The target is a bacterial RNA-binding S4 domain protein: MTNQLLNDQQTTIKLAQFLKWKGLVRTGGEAKLRIQGGEVFVNGILETRRGRKLITGDQVTIDYETYEVQL

The starting binder is a nanobody, numbered sequentially along its chain: DVQLVESGGGLVQPGGSLRLSCAASGFTSSILAMGWFRQAPGKEREFIGAIAVSSGHTFYAVSVKGRFTISRDNSKNTLYLQMNSLRPEDTAVYYCAAWVRTEDPDEPVNTYWGQGTLVTVSS

Modelled complex:
Amino acid sequence: MTNQLLNDQQTTIKLAQFLKWKGLVRTGGEAKLRIQGGEVFVNGILETRRGRKLITGDQVTIDYETYEVQL
Amino acid sequence: DVQLVESGGGLVQPGGSLRLSCAASGFTSSILAMGWFRQAPGKEREFIGAIAVSSGHTFYAVSVKGRFTISRDNSKNTLYLQMNSLRPEDTAVYYCAAWVRTEDPDEPVNTYWGQGTLVTVSS
């Protein structure tokens, strides 16, 4: 279902969904706490909105590592 | 009221080192993260790296990874940038940034900038 959701949205994914999809957080609740707690950056800018829409090429940073979004 | 003050810029030879400081004061809302950017003449502002305040985790742009180190002194509310193995292309005005929590989580964070400090890497 998660992979099909990404296919259905072809051009964007929400930040919280991306973190769960990549296995970087275990739950939506964890995503909320870490995003709103100031632990996640998008393109070098702190992002606290769980619903921030990401597109291919966006760079998401959490826990010392940066992950490129490829949809 | 809210202030970010950079210091430590100057002239340095290629291969040299320099340490920048950014003192933060006057913030009433939580600073969630701090970071460094730079802008060379005629270029867009470039992200260098940042530190998440709660975790202490740092990350860096590829262009400076391995040469630059970000750290933060919580007792002095001061952000540092240690720059090693400097190159002429590191010449830029360096800016401190702070990302501050807003009242509405659906709004972007507030971003505050310092005045900048000039770093010149030249023979």

Nothing here is measured in a lab: the structures and the effect of each mutation are computational predictions.

## Step 1: S54R

S54R, in the binder's CDR2, ranks higher than the start and becomes the running best. The serine only grazes the target's G37 and E39, whereas arginine forms a salt bridge with E39. That pairing of opposite charges probably explains the gain, though binder P105 also picks up a contact with target Q36.

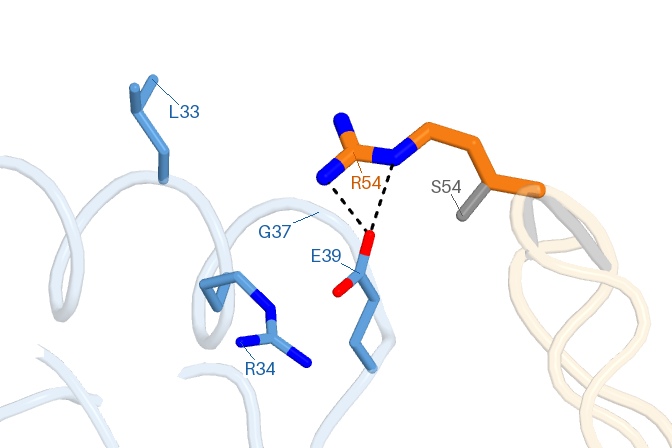
S54R, with the old side chain in gray, the new one in orange and target residues L33, R34, G37 and E39 in blue. Only one of the repeated predictions is pictured each time, with dashes for its possible hydrogen bonds; the description keeps to bonds found in a majority of the models.

## Step 2: F59A

F59A, also in CDR2, scores below the running best. The phenylalanine rests against the target's F41 and T61, and with alanine the binder can no longer be placed reliably on the target. A lone methyl group is presumably too small to cover that surface.

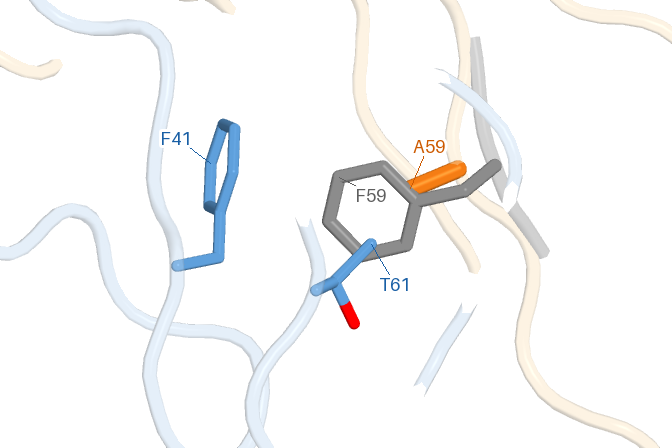
F59A, laid onto the earlier design's pose, beside target F41 and T61.

## Step 3: V109W

In CDR3, V109W is predicted to be very harmful. Valine sits against target T48, while the tryptophan variant yields no trustworthy complex. The likely problem is space, since a large, rigid double ring needs much more of it than valine does.

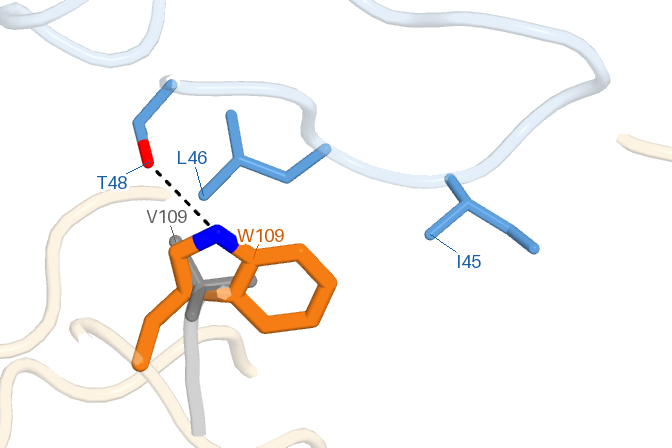
V109W with target I45, L46 and T48.

## Step 4: W99V

The CDR3 mutation W99V ranks far lower than the running best. Tryptophan lies against the target's hydrophobic F41 and L46, and with valine the binding geometry becomes uncertain. Valine is hydrophobic too, which suggests that this patch also calls for reach or a broad, flat face.

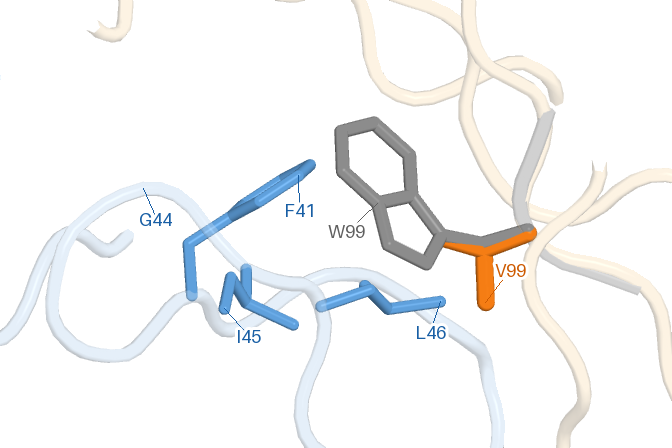
W99V, superimposed on the earlier design's pose, with target F41, G44, I45 and L46.

## Step 5: E107Y

E107Y, further along CDR3, scores far below the running best. The glutamate makes only glancing contact with target T48 and R49, yet the tyrosine variant has no dependable placement. Losing a negative charge near R49 may matter, but such light contacts do not explain so large a drop.

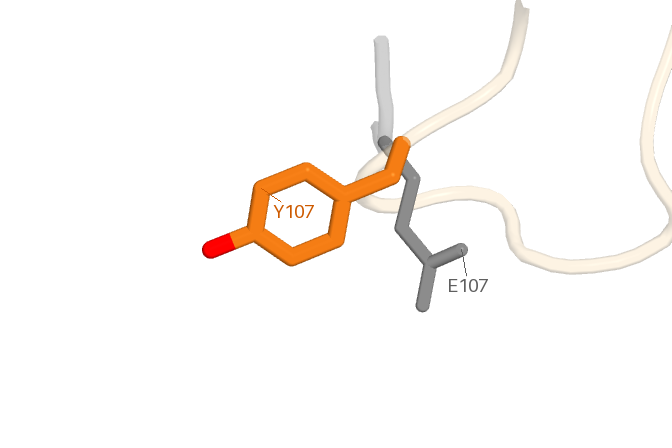
E107Y, laid onto the earlier design's pose, with no target residue close enough to draw.

## Step 6: F59L

With F59L in CDR2, the design ranks lower than the running best. Leucine reaches the same target residues as phenylalanine, F41 and T61, so no partner is lost. The difference may lie in the quality of the fit, with a flat ring matching this surface better than a branched chain.

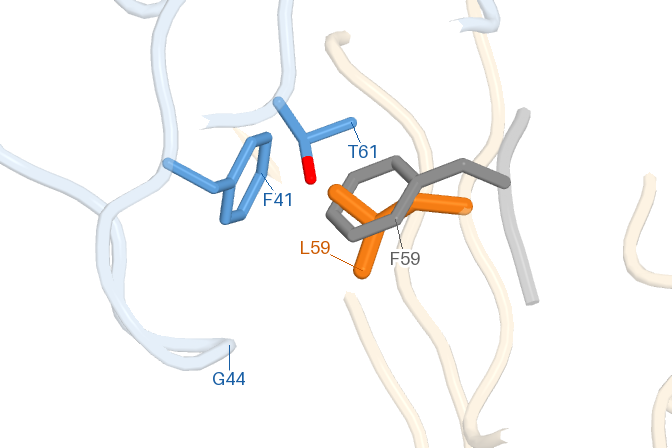
F59L next to target F41, G44 and T61.

## Step 7: A33R

A33R, in CDR1, is predicted to be strongly harmful. The binder's alanine is tucked against target F41 and L46, and arginine leaves the prediction without a clear binding mode. A long, charged side chain probably finds neither room nor a polar partner in this hydrophobic spot.

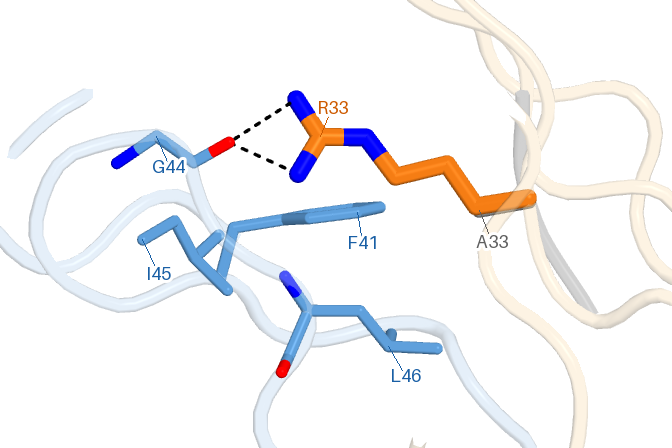
A33R with target F41, G44, I45 and L46.

## Step 8: F59N

F59N scores far below the running best. The CDR2 ring that covers target F41 and T61 is gone, and the resulting complex is too uncertain to read contacts from. Asparagine is both smaller and more polar than phenylalanine, which plausibly makes it a poor neighbor for F41.

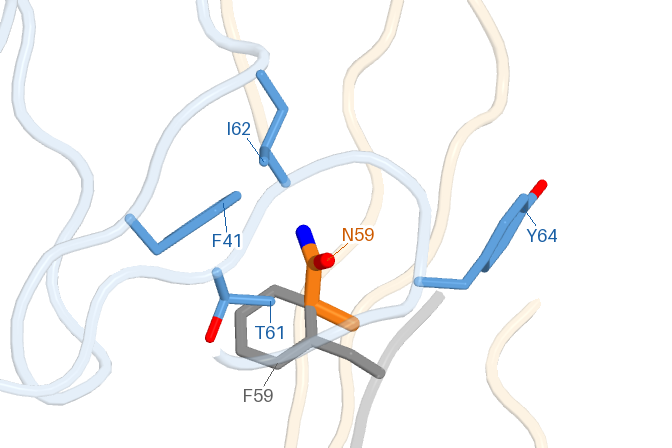
F59N near target F41, T61, I62 and Y64.

## Step 9: W99F

W99F is predicted to be harmless, ranking about level with the running best, which keeps its tryptophan. The tryptophan contacts target F41 and L46, while phenylalanine contacts I45 and L46. Elsewhere, binder F37 gains a contact with target I45, and binder R54 loses its salt bridge to target E39. Set beside the valine result, this suggests that a smaller side chain can serve at this CDR3 position if it is aromatic.

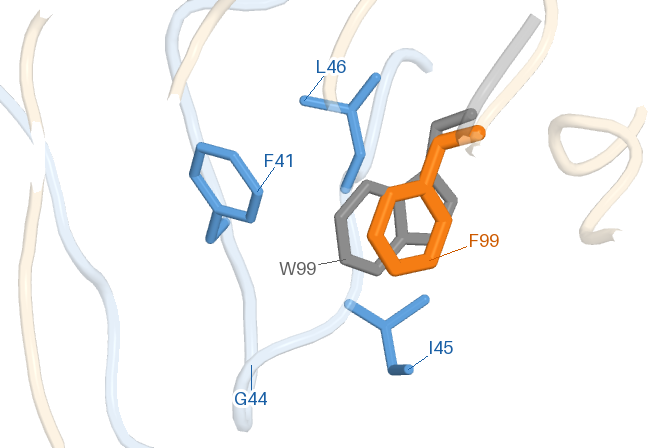
W99F alongside target F41, G44, I45 and L46.

## Step 10: W99M

At the same position, W99M ranks far lower than the running best. No reliable arrangement replaces the one in which tryptophan meets target F41 and L46. Methionine is hydrophobic and fairly long, but it is flexible and has no ring, which strengthens the case that an aromatic face is what counts.

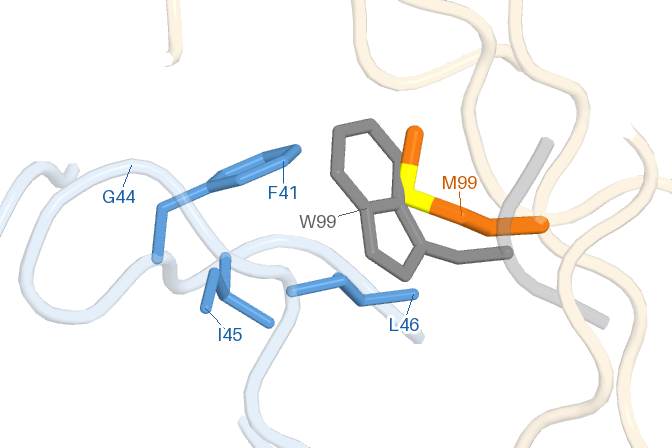
W99M with target F41, G44, I45 and L46.

## Step 11: T58A

T58A, in CDR2, is predicted to be helpful and joins S54R in the running best. Threonine only brushes target Y64, and alanine is just as marginal against D63 and Y64. Next door, however, binder H57 gains a hydrogen bond to Y64. The benefit may therefore be indirect, with the smaller residue letting its neighbor settle into a better position.

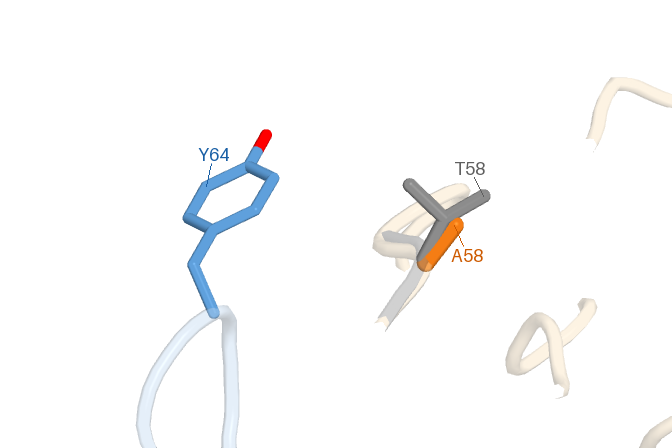
T58A beside target Y64.

## Step 12: V109A

V109A scores above the running best and is carried forward. Where valine presses against target T48, alanine only skims L46 and T48, so the design improves with a lighter contact. Together with the tryptophan result, this suggests that CDR3 is short of room here and fits best with a small side chain.

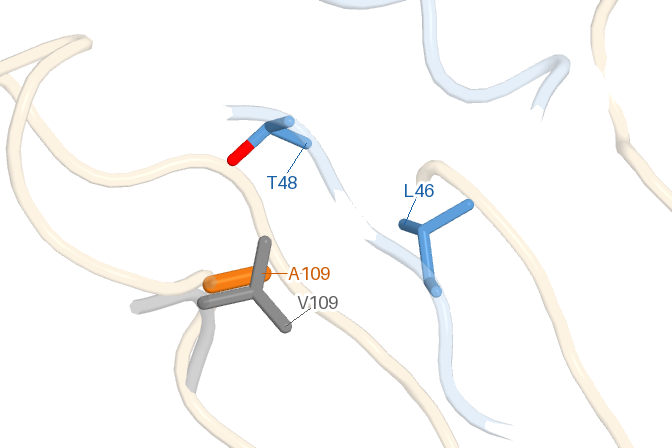
V109A near target L46 and T48.

## Step 13: H57S

The CDR2 mutation H57S is predicted to be very harmful. Histidine lies against target D63 and Y64 and forms hydrogen bonds to both. Serine keeps a contact with Y64 but makes neither bond. Although its hydroxyl can form hydrogen bonds, it seems too short to span these loop residues as the histidine ring does.

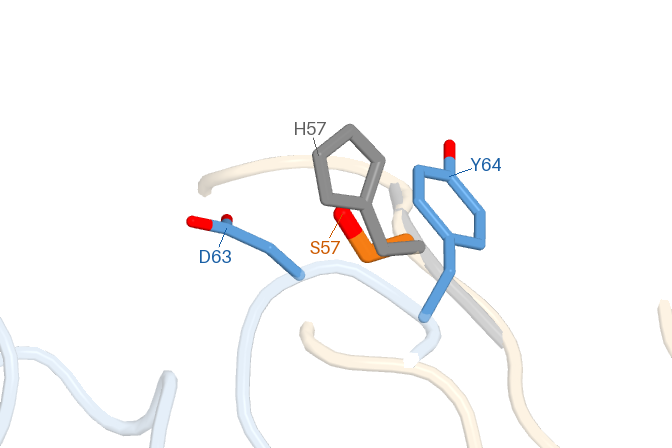
H57S with target D63 and Y64.

## Step 14: A52S

A52S, also in CDR2, ranks higher and enters the running best. Alanine sits at the edge of contact with target G38, E39 and F41. Serine forms a hydrogen bond to the backbone of G38, and binder S55 comes to rest against target E39. The added hydroxyl appears to satisfy an accessible backbone group at very little cost in bulk.

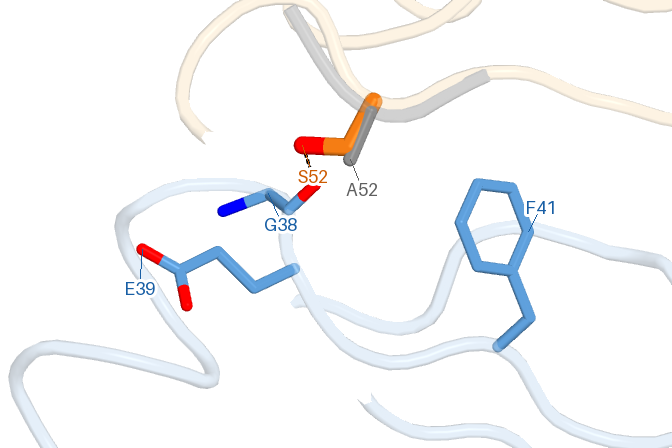
A52S next to target G38, E39 and F41.

## Step 15: P105Y

P105Y, in CDR3, scores about the same as the running best, so proline stays. Either residue leans on Q36 in a target helix, but with tyrosine, binder R101 loses its hydrogen bond to the Q36 backbone. The larger ring may make up for that loss, or the bond may contribute little.

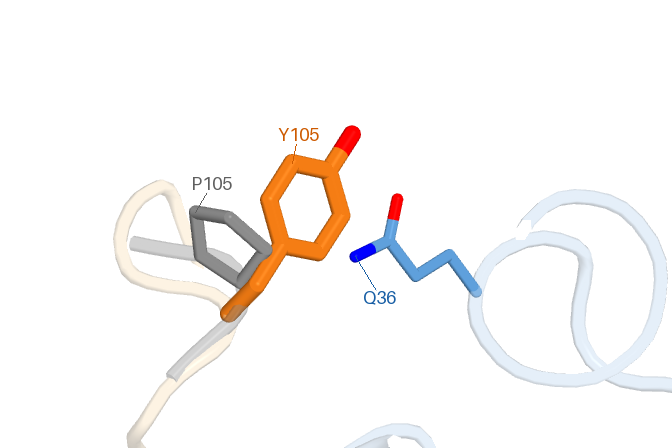
P105Y beside target Q36.

## Step 16: A33I

With A33I in CDR1, the design ranks far lower than the running best. Alanine fits against target F41 and L46, whereas the isoleucine variant cannot be positioned with any certainty. Isoleucine should suit these hydrophobic neighbors chemically, so size looks like the problem it shares with arginine.

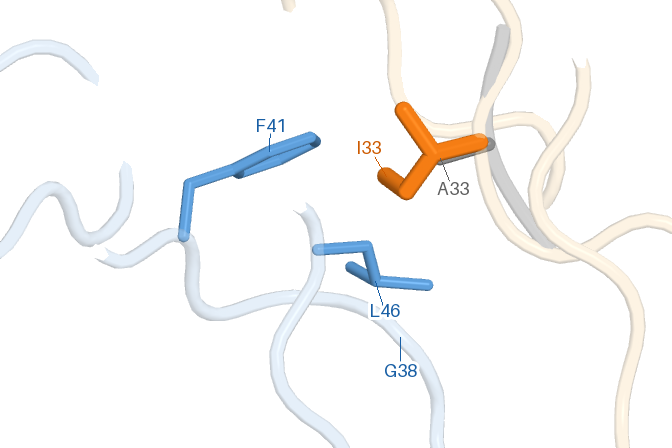
A33I, overlaid on the earlier design's pose, with target G38, F41 and L46.

## Step 17: S52F

S52F scores far below the running best, and serine is retained. Phenylalanine gives up the hydrogen bond to the target's G38 backbone and lies against E39, V40 and F41. Binder L32 gains a contact with target G38, and binder E107 gains a backbone hydrogen bond to target T48.

In exchange, binder A33 parts from target L46, and binder R54 loses both a contact with target G37 and a hydrogen bond to the backbone of target L33. The bulky ring seems to shift the interface, with the new contacts failing to repay the lost ones.

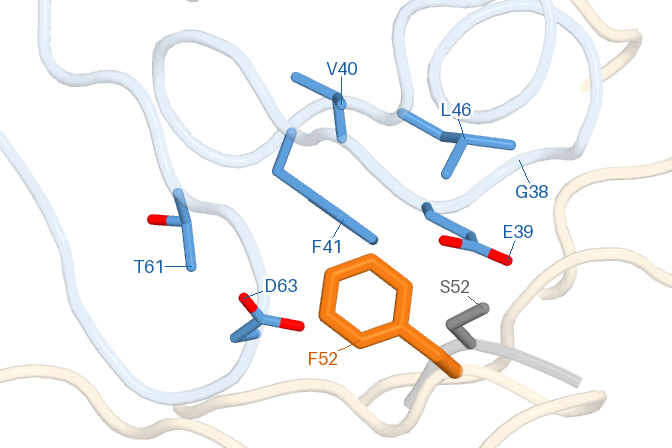
S52F among target G38, E39, V40, F41, L46, T61 and D63.

## Step 18: F59N

F59N, now in a design that also carries T58A/V109A/A52S, ranks lower than the running best. This time the contacts can be read: asparagine keeps target T61 but loses F41. The drop is less severe than in step 8, perhaps because the rest of the interface now holds the binder in place better, but phenylalanine is still preferred.

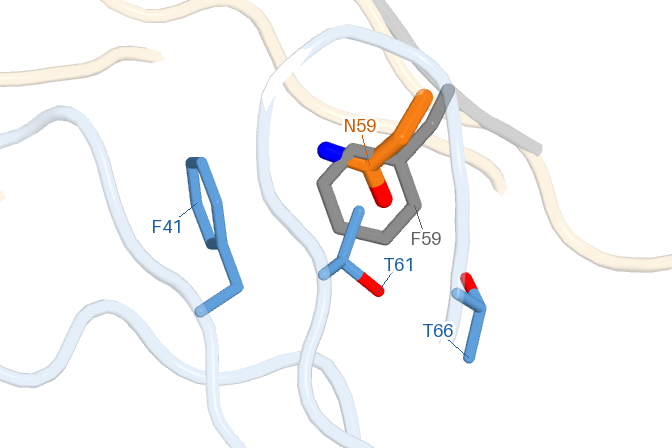
F59N with target F41, T61 and T66.

## Step 19: A33G

A33G is predicted to be helpful and is kept. Alanine contacts target F41 and L46, while glycine hardly reaches L46. Meanwhile, binder F37 in the framework gains a contact with target I45, and binder S52 gains one with F41. Removing the methyl group may let the two surfaces close up, which agrees with the heavy penalties for arginine and isoleucine.

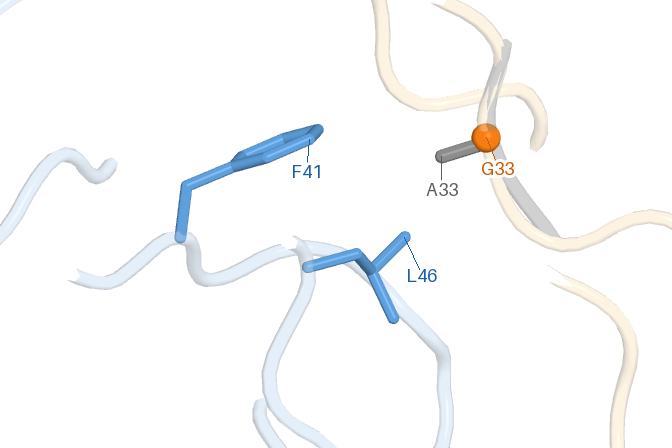
A33G near target F41 and L46.

## What this target wants

The best design overall carries A33G/A52S/S54R/T58A/V109A, ranks far higher than the start and has a confidently predicted interface. Its sequence is: DVQLVESGGGLVQPGGSLRLSCAASGFTSSILGMGWFRQAPGKEREFIGAISVRSGHAFYAVSVKGRFTISRDNSKNTLYLQMNSLRPEDTAVYYCAAWVRTEDPDEPANTYWGQGTLVTVSS

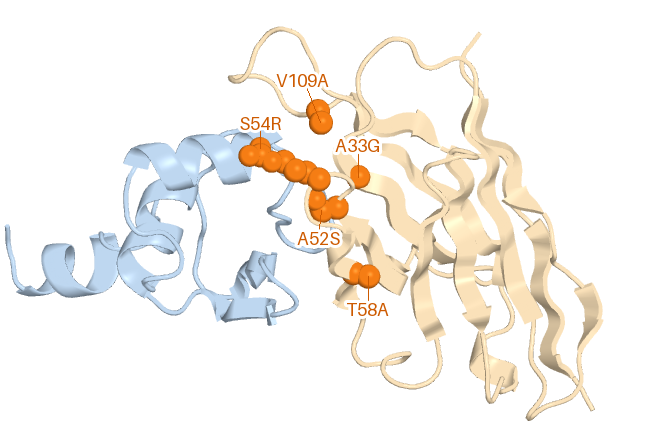
The whole final complex, with the target in pale blue, the binder in pale orange and the side chains that differ from the start as orange spheres.

The predictions favor aromatic cover for the target's hydrophobic patch at F41, I45 and L46. Binder position 99 does about equally well with tryptophan or phenylalanine, and far worse with valine or methionine. At position 59, facing target F41 and T61, phenylalanine outranks leucine, alanine and asparagine. Binder L32, F37, F47 and A50 also contact this region, though no mutation tests them.

Around that patch, the predictions favor polar CDR2 side chains whose length matches their partners. Arginine at 54 pairs with target E39, histidine at 57 bonds to target D63 and Y64, and serine at 52 meets the target's G38 backbone. Glutamate at 107 is much preferred to tyrosine, for reasons the contacts leave open.

Other binder positions do best when they stay small: glycine at 33, and alanine at 58 and 109. The changes to avoid are bulky side chains at 33, 52 or 109 and the loss of the rings at 57, 59 or 99. In these models, a better binder keeps its large side chains on the target and trims the residues that seem to crowd them.